A helical minibinder against a gammaproteobacterial universal stress protein

Target sequence: MYQHILVAVDLSEDSEILVKKAATIAKLHNAKLSIIHVDVNFSDLYTGLIDVNMTSMQERVNDESHQALIQLAQSIDYPVTEELSGNGDLVQALEDAVEKYQIDLLVTGHHQDFWSKLMSSTRQVMNNVKVDMLVVPLDD

Starting binder sequence: GKEDILAAFLSLPRRERRRFIEEFVRSYLLRFRAIRERGAEEGLSEEEVQREIRRAKDELEEIYFAMRRAQ

Backbone model:
């Protein structure tokens, strides 16, 4: 049934719960399991012209997030195929990953930014996203 | 201060924490612009302006990573 499952994580303490649930599903389907985290892109937060270089902070943030993602993957008793990290638009990053890796199930948490963006963008991310979604309720 | 910001961050529901971080970073981006505008108005040297920006940037980084570690 499912062949490649993608889990969107915010690297909070609840991320392990989310990935473990997805790993259980992946094991039942003999599916690949991948995880993705998308950091805030600092240049996106301000549209005015500023001449302060934020590149080094952005790189440090991305590096620390990627290391946390690797550690999360290592804590899961199921192989993780891709540890995907990036920064910027979360919805665009998920759409790109779904296409590139042929994702057929997307798993996300109830309290994550992705879910909030889906709810605020009512026109239809749901109609344009051609992937099954599992939303896991997590504690606030 | 740093401790007050961390306490406010941790008091938020988790679904609101990313927005809090974005607004926190945005407030510093605005502060960088304000430092430059004040420097021009007061005739501060470029060295003085850069020193203030560097201090504010260091503060931003310290608090940002503290928030990430706390969640």
């Amino acid at each position: 049934m499912y062949q490649h499952i993608l889990v969107a994580v915010d690297l909070s303490e609840d991320s392990e719960i989310l990935v473990k649930k997805a790993a259980t599903i992946a094991k039942l389907h003999n599916a690949k399991l991948s995880i993705i985290h998308v950091d805030v892109n600092f240049s996106d937060l301000y549209t005015g012209l500023i001449d302060v270089n934020m590149t080094s902070m952005q790189e440090r943030v991305n590096d620390e997030s990627h290391q946390a993602l690797i550690q999360l993957a290592q804590s899961i008793d199921y192989p993780v195929t891709e540890e995907l990290s990036g920064n910027g638009d979360l919805v665009q990053a998920l759409e790109d990953a779904v296409e590139k890796y042929q994702i057929d199930l997307l798993v996300t948490g109830h309290h994550q930014d992705f879910w909030s963006k889906l709810m605020s963008s009512t026109r239809q991310v749901m109609n344009n996203v051609k992937v099954d979604m599992l939303v896991v309720p997590l504690d606030d | 201060g740093k401790e007050d910001i961390l306490a406010a961050f941790l008091s938020l529901p988790r679904r609101e924490r990313r927005r809090f971080i974005e607004e926190f970073v945005r407030s510093y981006l605005l502060r960088f612009r304000a430092i430059r505008e004040r420097g021009a108005e007061e005739g501060l040297s470029e060295e003085e302006v850069q020193r203030e920006i560097r201090r504010a940037k260091d503060e931003l980084e310290e608090i940002y990573f503290a928030m990430r570690r706390a969640q």

The site on the universal stress protein had a largely nonpolar centre, including Phe42, Leu45, Tyr46, Val52, Met54 and Met57, bordered by charged residues such as Asp14, Asp39, Arg60 and Asp140. The 71-residue binder met it with its second and third helices. All structures and binding effects described here were computed rather than measured.

1. The first mutant carried valine in place of binder Arg15, leucine in place of Phe32 and lysine in place of Arg68, and came out behind the starting design in the prediction. Leu32 still met target Val52 and Lys68 still paired with target Asp39, but Val15 gave up the salt bridge to target Asp140. That loss was a plausible cause, though not tested alone.

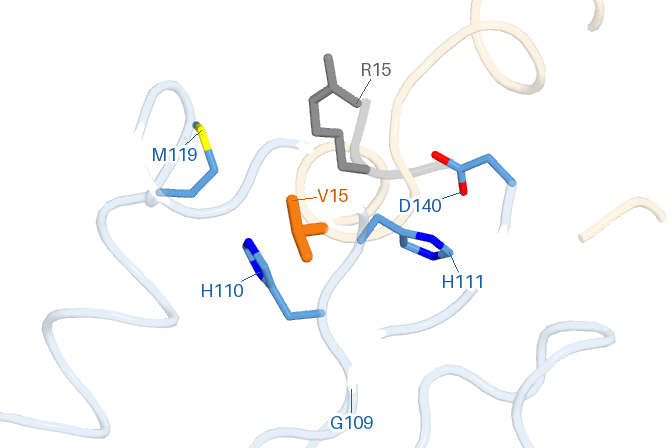
Valine (orange) in place of binder Arg15 (gray), with target His110, His111 and Asp140 in blue. Only one of the repeated predictions is pictured each time, with dashes for its possible hydrogen bonds; some don't hold up in repeat predictions, and the text doesn't count them.

2. Arginine in place of binder Glu16 left the prediction about level. Neither side chain at this second-helix position held a steady contact with the target, which probably explained why reversing the charge mattered little.

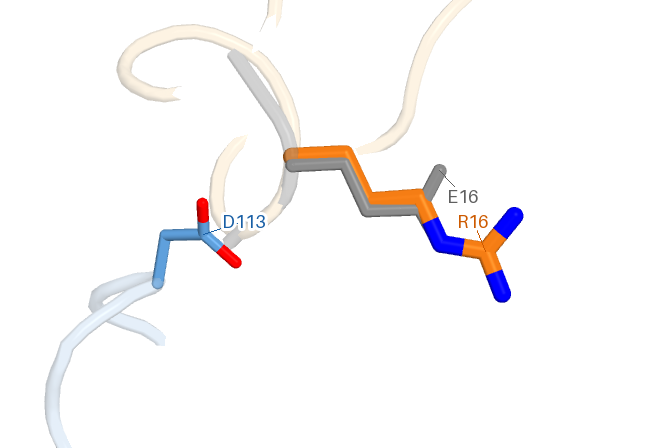
Arginine in place of binder Glu16, with target Asp113.

3. With phenylalanine in place of Leu60, in the third helix, the binder came out behind. The ring kept leucine's contact with target Met57 and reached target Phe42, but binder Tyr64 lost its own contact with Met57. The extra bulk may have disturbed its neighbour's packing.

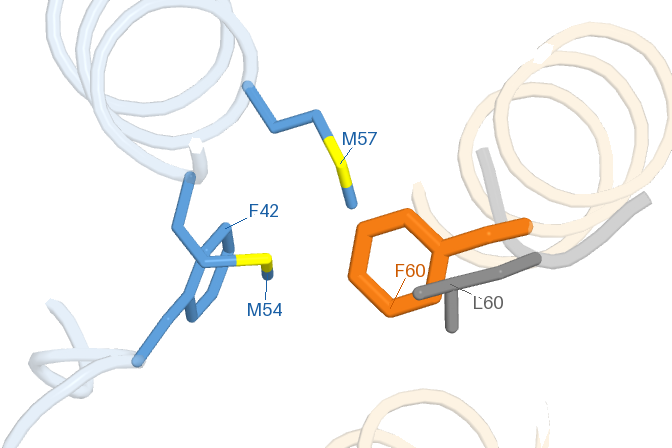
Phenylalanine in place of binder Leu60, with target Phe42, Met54 and Met57.

4. Lysine in place of binder Arg14, tyrosine in place of Glu22 and valine in place of Phe65 together came out far behind. The mutant could not be placed reliably, so its contacts were unknown. Previously, Arg14 had paired with target Glu13 and Asp14, Glu22 had rested on target Val40 and Leu45, and Phe65 had covered target Arg60, Val61 and Glu64.

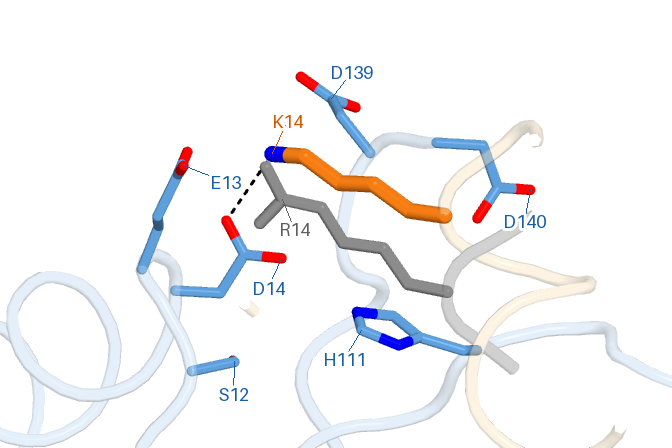
Lysine in place of binder Arg14, with target Glu13, Asp14, His111 and Asp140.

5. Taken alone, lysine in place of binder Arg14 came out roughly even with the running best. It kept the positive charge and the salt bridges to target Glu13 and Asp14, suggesting that the preceding setback involved position 22, position 65 or both.

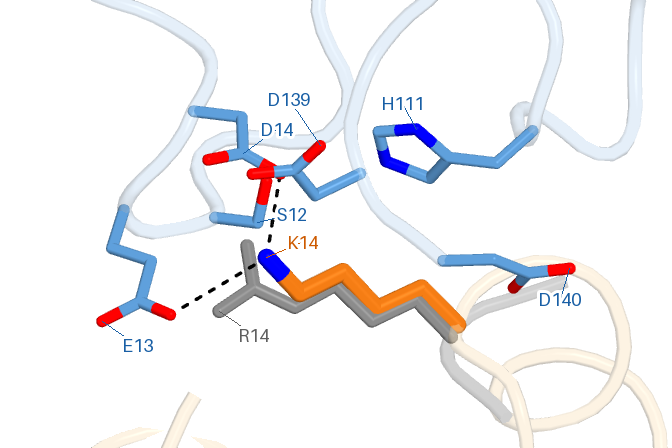
Lysine in place of binder Arg14, with target Ser12, Glu13, Asp14 and Asp140.

6. The prediction put tryptophan in place of binder Phe32 behind. The larger ring retained target Val52 and added Met54, while binder Ile53 lost its contact with Val52. Ile53 had also lost it in the Leu32 mutant, so phenylalanine may have best fitted the space between them.

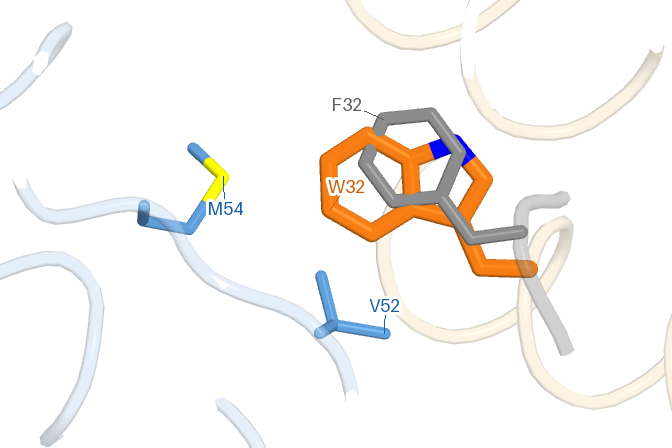
Tryptophan in place of binder Phe32, with target Val52 and Met54.

7. Glutamine in place of binder Phe65 came out far behind, with no dependable bound arrangement. A polar amide was presumably a poor cover for target Val61 and the hydrocarbon portions of Arg60 and Glu64, where the ring had lain.

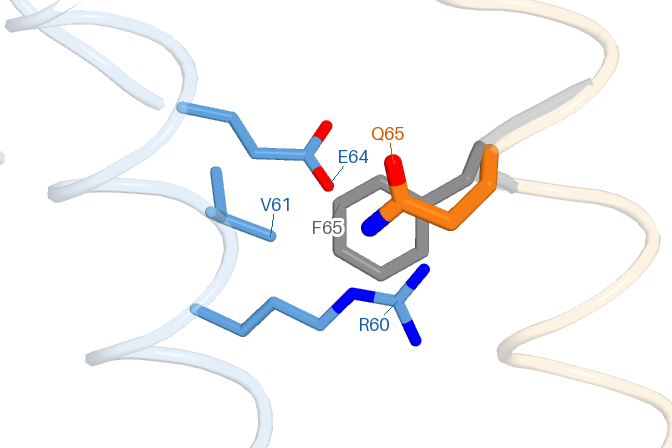
Glutamine in place of binder Phe65, overlaid on the earlier design's pose, with target Arg60, Val61 and Glu64.

8. A mutant with glutamate in place of binder Asp4, glycine in place of Arg15 and proline in place of Leu30 came out behind. Position 4 had no steady contact either way, Gly15 lost the salt bridge to target Asp140, and Pro30 lost the packing against target Tyr46. Glycine and proline also tend to destabilize helices, so several causes were possible. The starting design remained the running best.

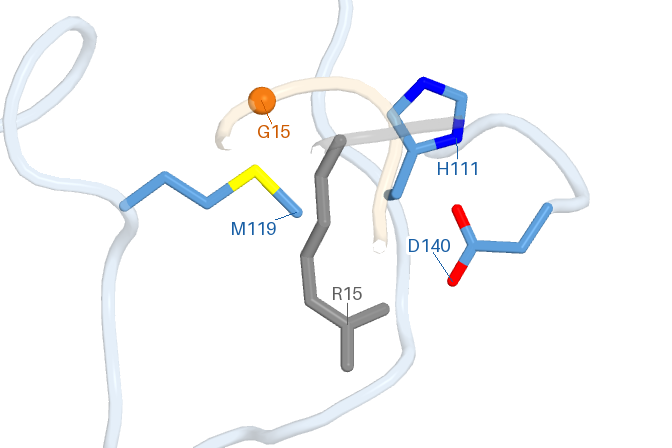
Glycine in place of binder Arg15, with target His111, Met119 and Asp140.

9. Lysine in place of binder Arg14, arginine in place of Glu16 and isoleucine in place of Lys57 came out ahead, and all were carried forward. Lys57 had hydrogen-bonded to the backbone of target Asn53, whereas Ile57 nestled among target Val52, Met54 and Met57. Because the other two mutations had each been neutral alone, this nonpolar packing was the likeliest source of the gain.

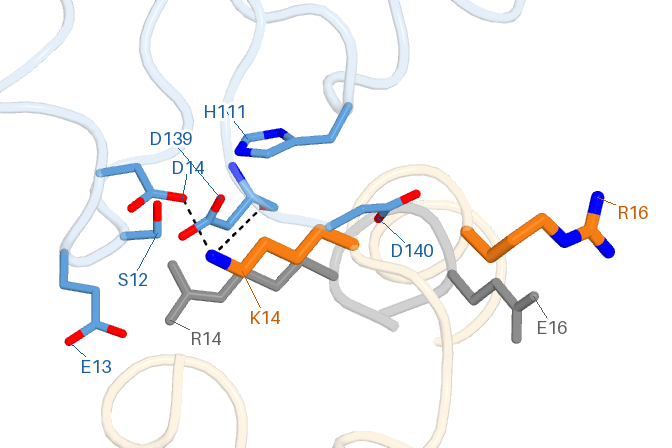
Lysine in place of binder Arg14 and arginine in place of Glu16, with target Glu13, Asp14 and Asp140.

10. Lysine in place of binder Arg18 moved ahead in the prediction and was kept. In the running best, this second-helix arginine had only grazed target Val38, Leu90 and Asp113. Lysine formed a salt bridge with target Asp10, apparently putting the same charge to better use.

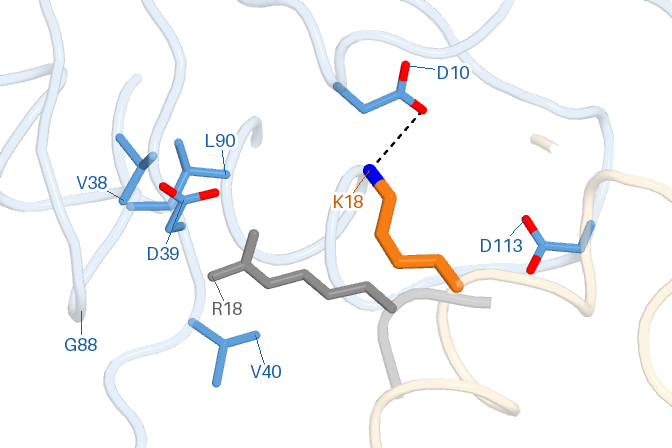
Lysine in place of binder Arg18, with target Asp10, Val38, Leu90 and Asp113.

11. Isoleucine in place of binder Val25 came out about level and was not adopted. Both side chains lay against target Phe42, Leu45 and Tyr46, and the additional carbon found no new partner.

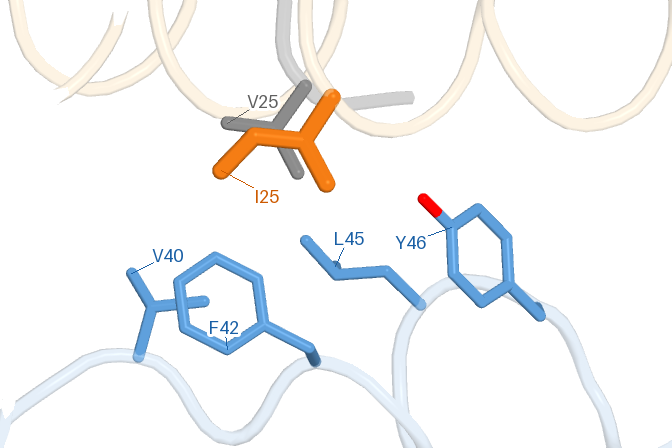
Isoleucine in place of binder Val25, with target Phe42, Leu45 and Tyr46.

12. With arginine in place of binder Leu10, the prediction was essentially unchanged, and the running best stood. Neither residue engaged the target steadily from the first helix. A salt bridge between binder Arg69 and target Glu64 disappeared without evident cost.

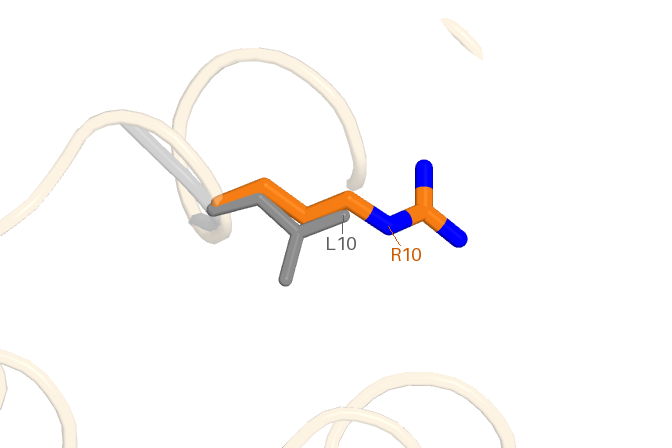
Arginine in place of binder Leu10, with no target residue near enough to show.

13. Combining lysine in place of binder Glu46, arginine in place of Glu61 and phenylalanine in place of Tyr64 left the mutant far behind, with no trustworthy placement. Glu46 had sat near the like charge of target Asp51, Glu61 had paired with target Arg60, and Tyr64 had touched target Phe42, Met57 and Val61. Repulsion between the new Arg61 and target Arg60 was a reasonable suspect, but no mutant isolated it.

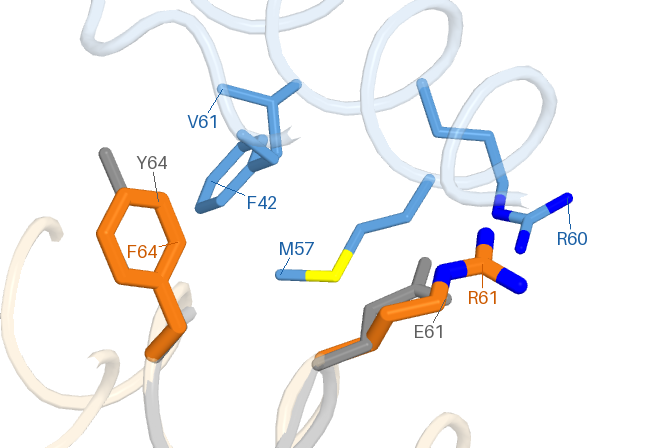
Phenylalanine in place of binder Tyr64 and arginine in place of Glu61, overlaid on the earlier design's pose, with target Phe42, Met57, Arg60 and Val61.

14. Isoleucine in place of binder Val25, phenylalanine in place of Leu29 and isoleucine in place of Phe65 came out ahead, giving a new running best. Leu29 had been touching target Tyr46 and Leu49, whereas Phe29 spanned target Leu45, Tyr46 and Met54. Ile25 let go of Tyr46, and Ile65 retained only target Glu64. The ring may have suited the nonpolar centre, although credit could not be divided among the mutations. Position 65 evidently did not need to be aromatic in this setting.

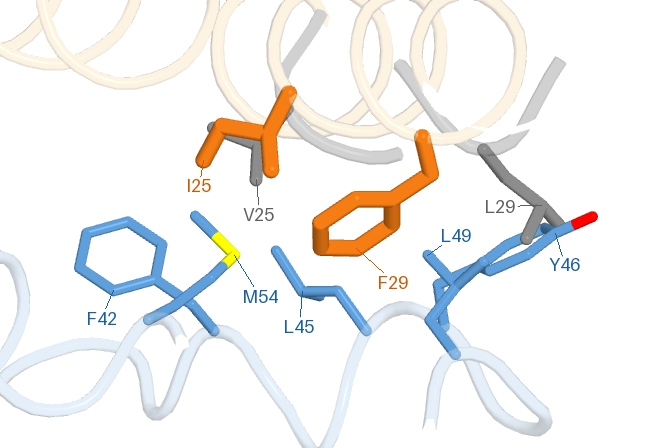
Isoleucine in place of binder Val25 and phenylalanine in place of Leu29, with target Phe42, Leu45, Tyr46 and Met54.

15. The mutant with alanine in place of binder Arg36 came out ahead and was retained. It surrendered a salt bridge to target Asp51, but the methyl group settled against target Ile50, and binder Ile57 renewed its contact with target Met54. Close nonpolar packing may have outweighed the ion pair, whose partners must shed water to meet.

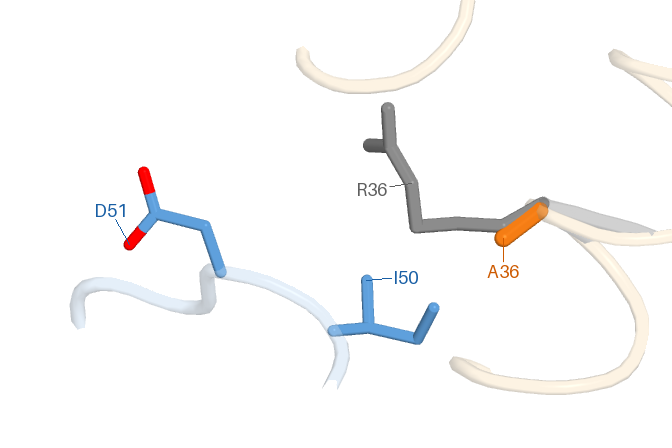
Alanine in place of binder Arg36, with target Ile50 and Asp51.

16. Glutamate in place of binder Asp58 roughly tied with the running best and was not kept. The aspartate had only brushed target Arg60 from the third helix, and the longer acid made no lasting contact.

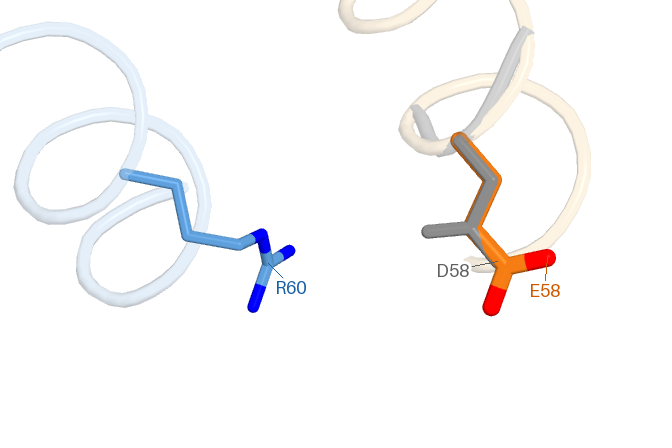
Glutamate in place of binder Asp58, with target Arg60.

The best design overall was mutant 15, which came out far ahead of the start in the prediction. It carried Lys14, Arg16, Lys18, Ile25, Phe29, Ala36, Ile57 and Ile65.

Final binder sequence: GKEDILAAFLSLPKRRRKRFIEEFIRSYFLRFRAIAERGAEEGLSEEEVQREIRRAIDELEEIYIAMRRAQ

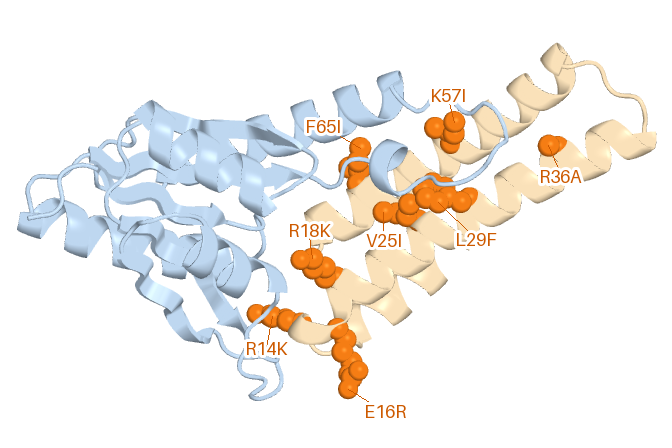
The final complex, with the target in pale blue, the binder in pale orange and side chains that differ from the start as orange spheres.

The predictions favored closely fitted nonpolar side chains across the centre of the site. Binder Ile25 and Phe29 covered target Phe42, Leu45 and Tyr46, while binder Phe32, Ile53, Ile57 and Leu60 covered target Val52, Met54 and Met57. Binder Tyr64 and Ile65 met target Val61 in the final complex, and a small residue suited position 36. Around this centre, the favored design matched charges, with binder Lys14, Arg15 and Arg68 against target Asp14, Asp140 and Asp39, and binder Glu61 against target Arg60. Lysine was also preferred at binder position 18, although its salt bridge was not among the final contacts.

The predictions disfavored larger rings at binder positions 32 and 60 and, strongly, polar glutamine at 65. On the weaker evidence of combined mutations, they also argued against removing Arg15, putting proline at 30 or reversing the charge at 61.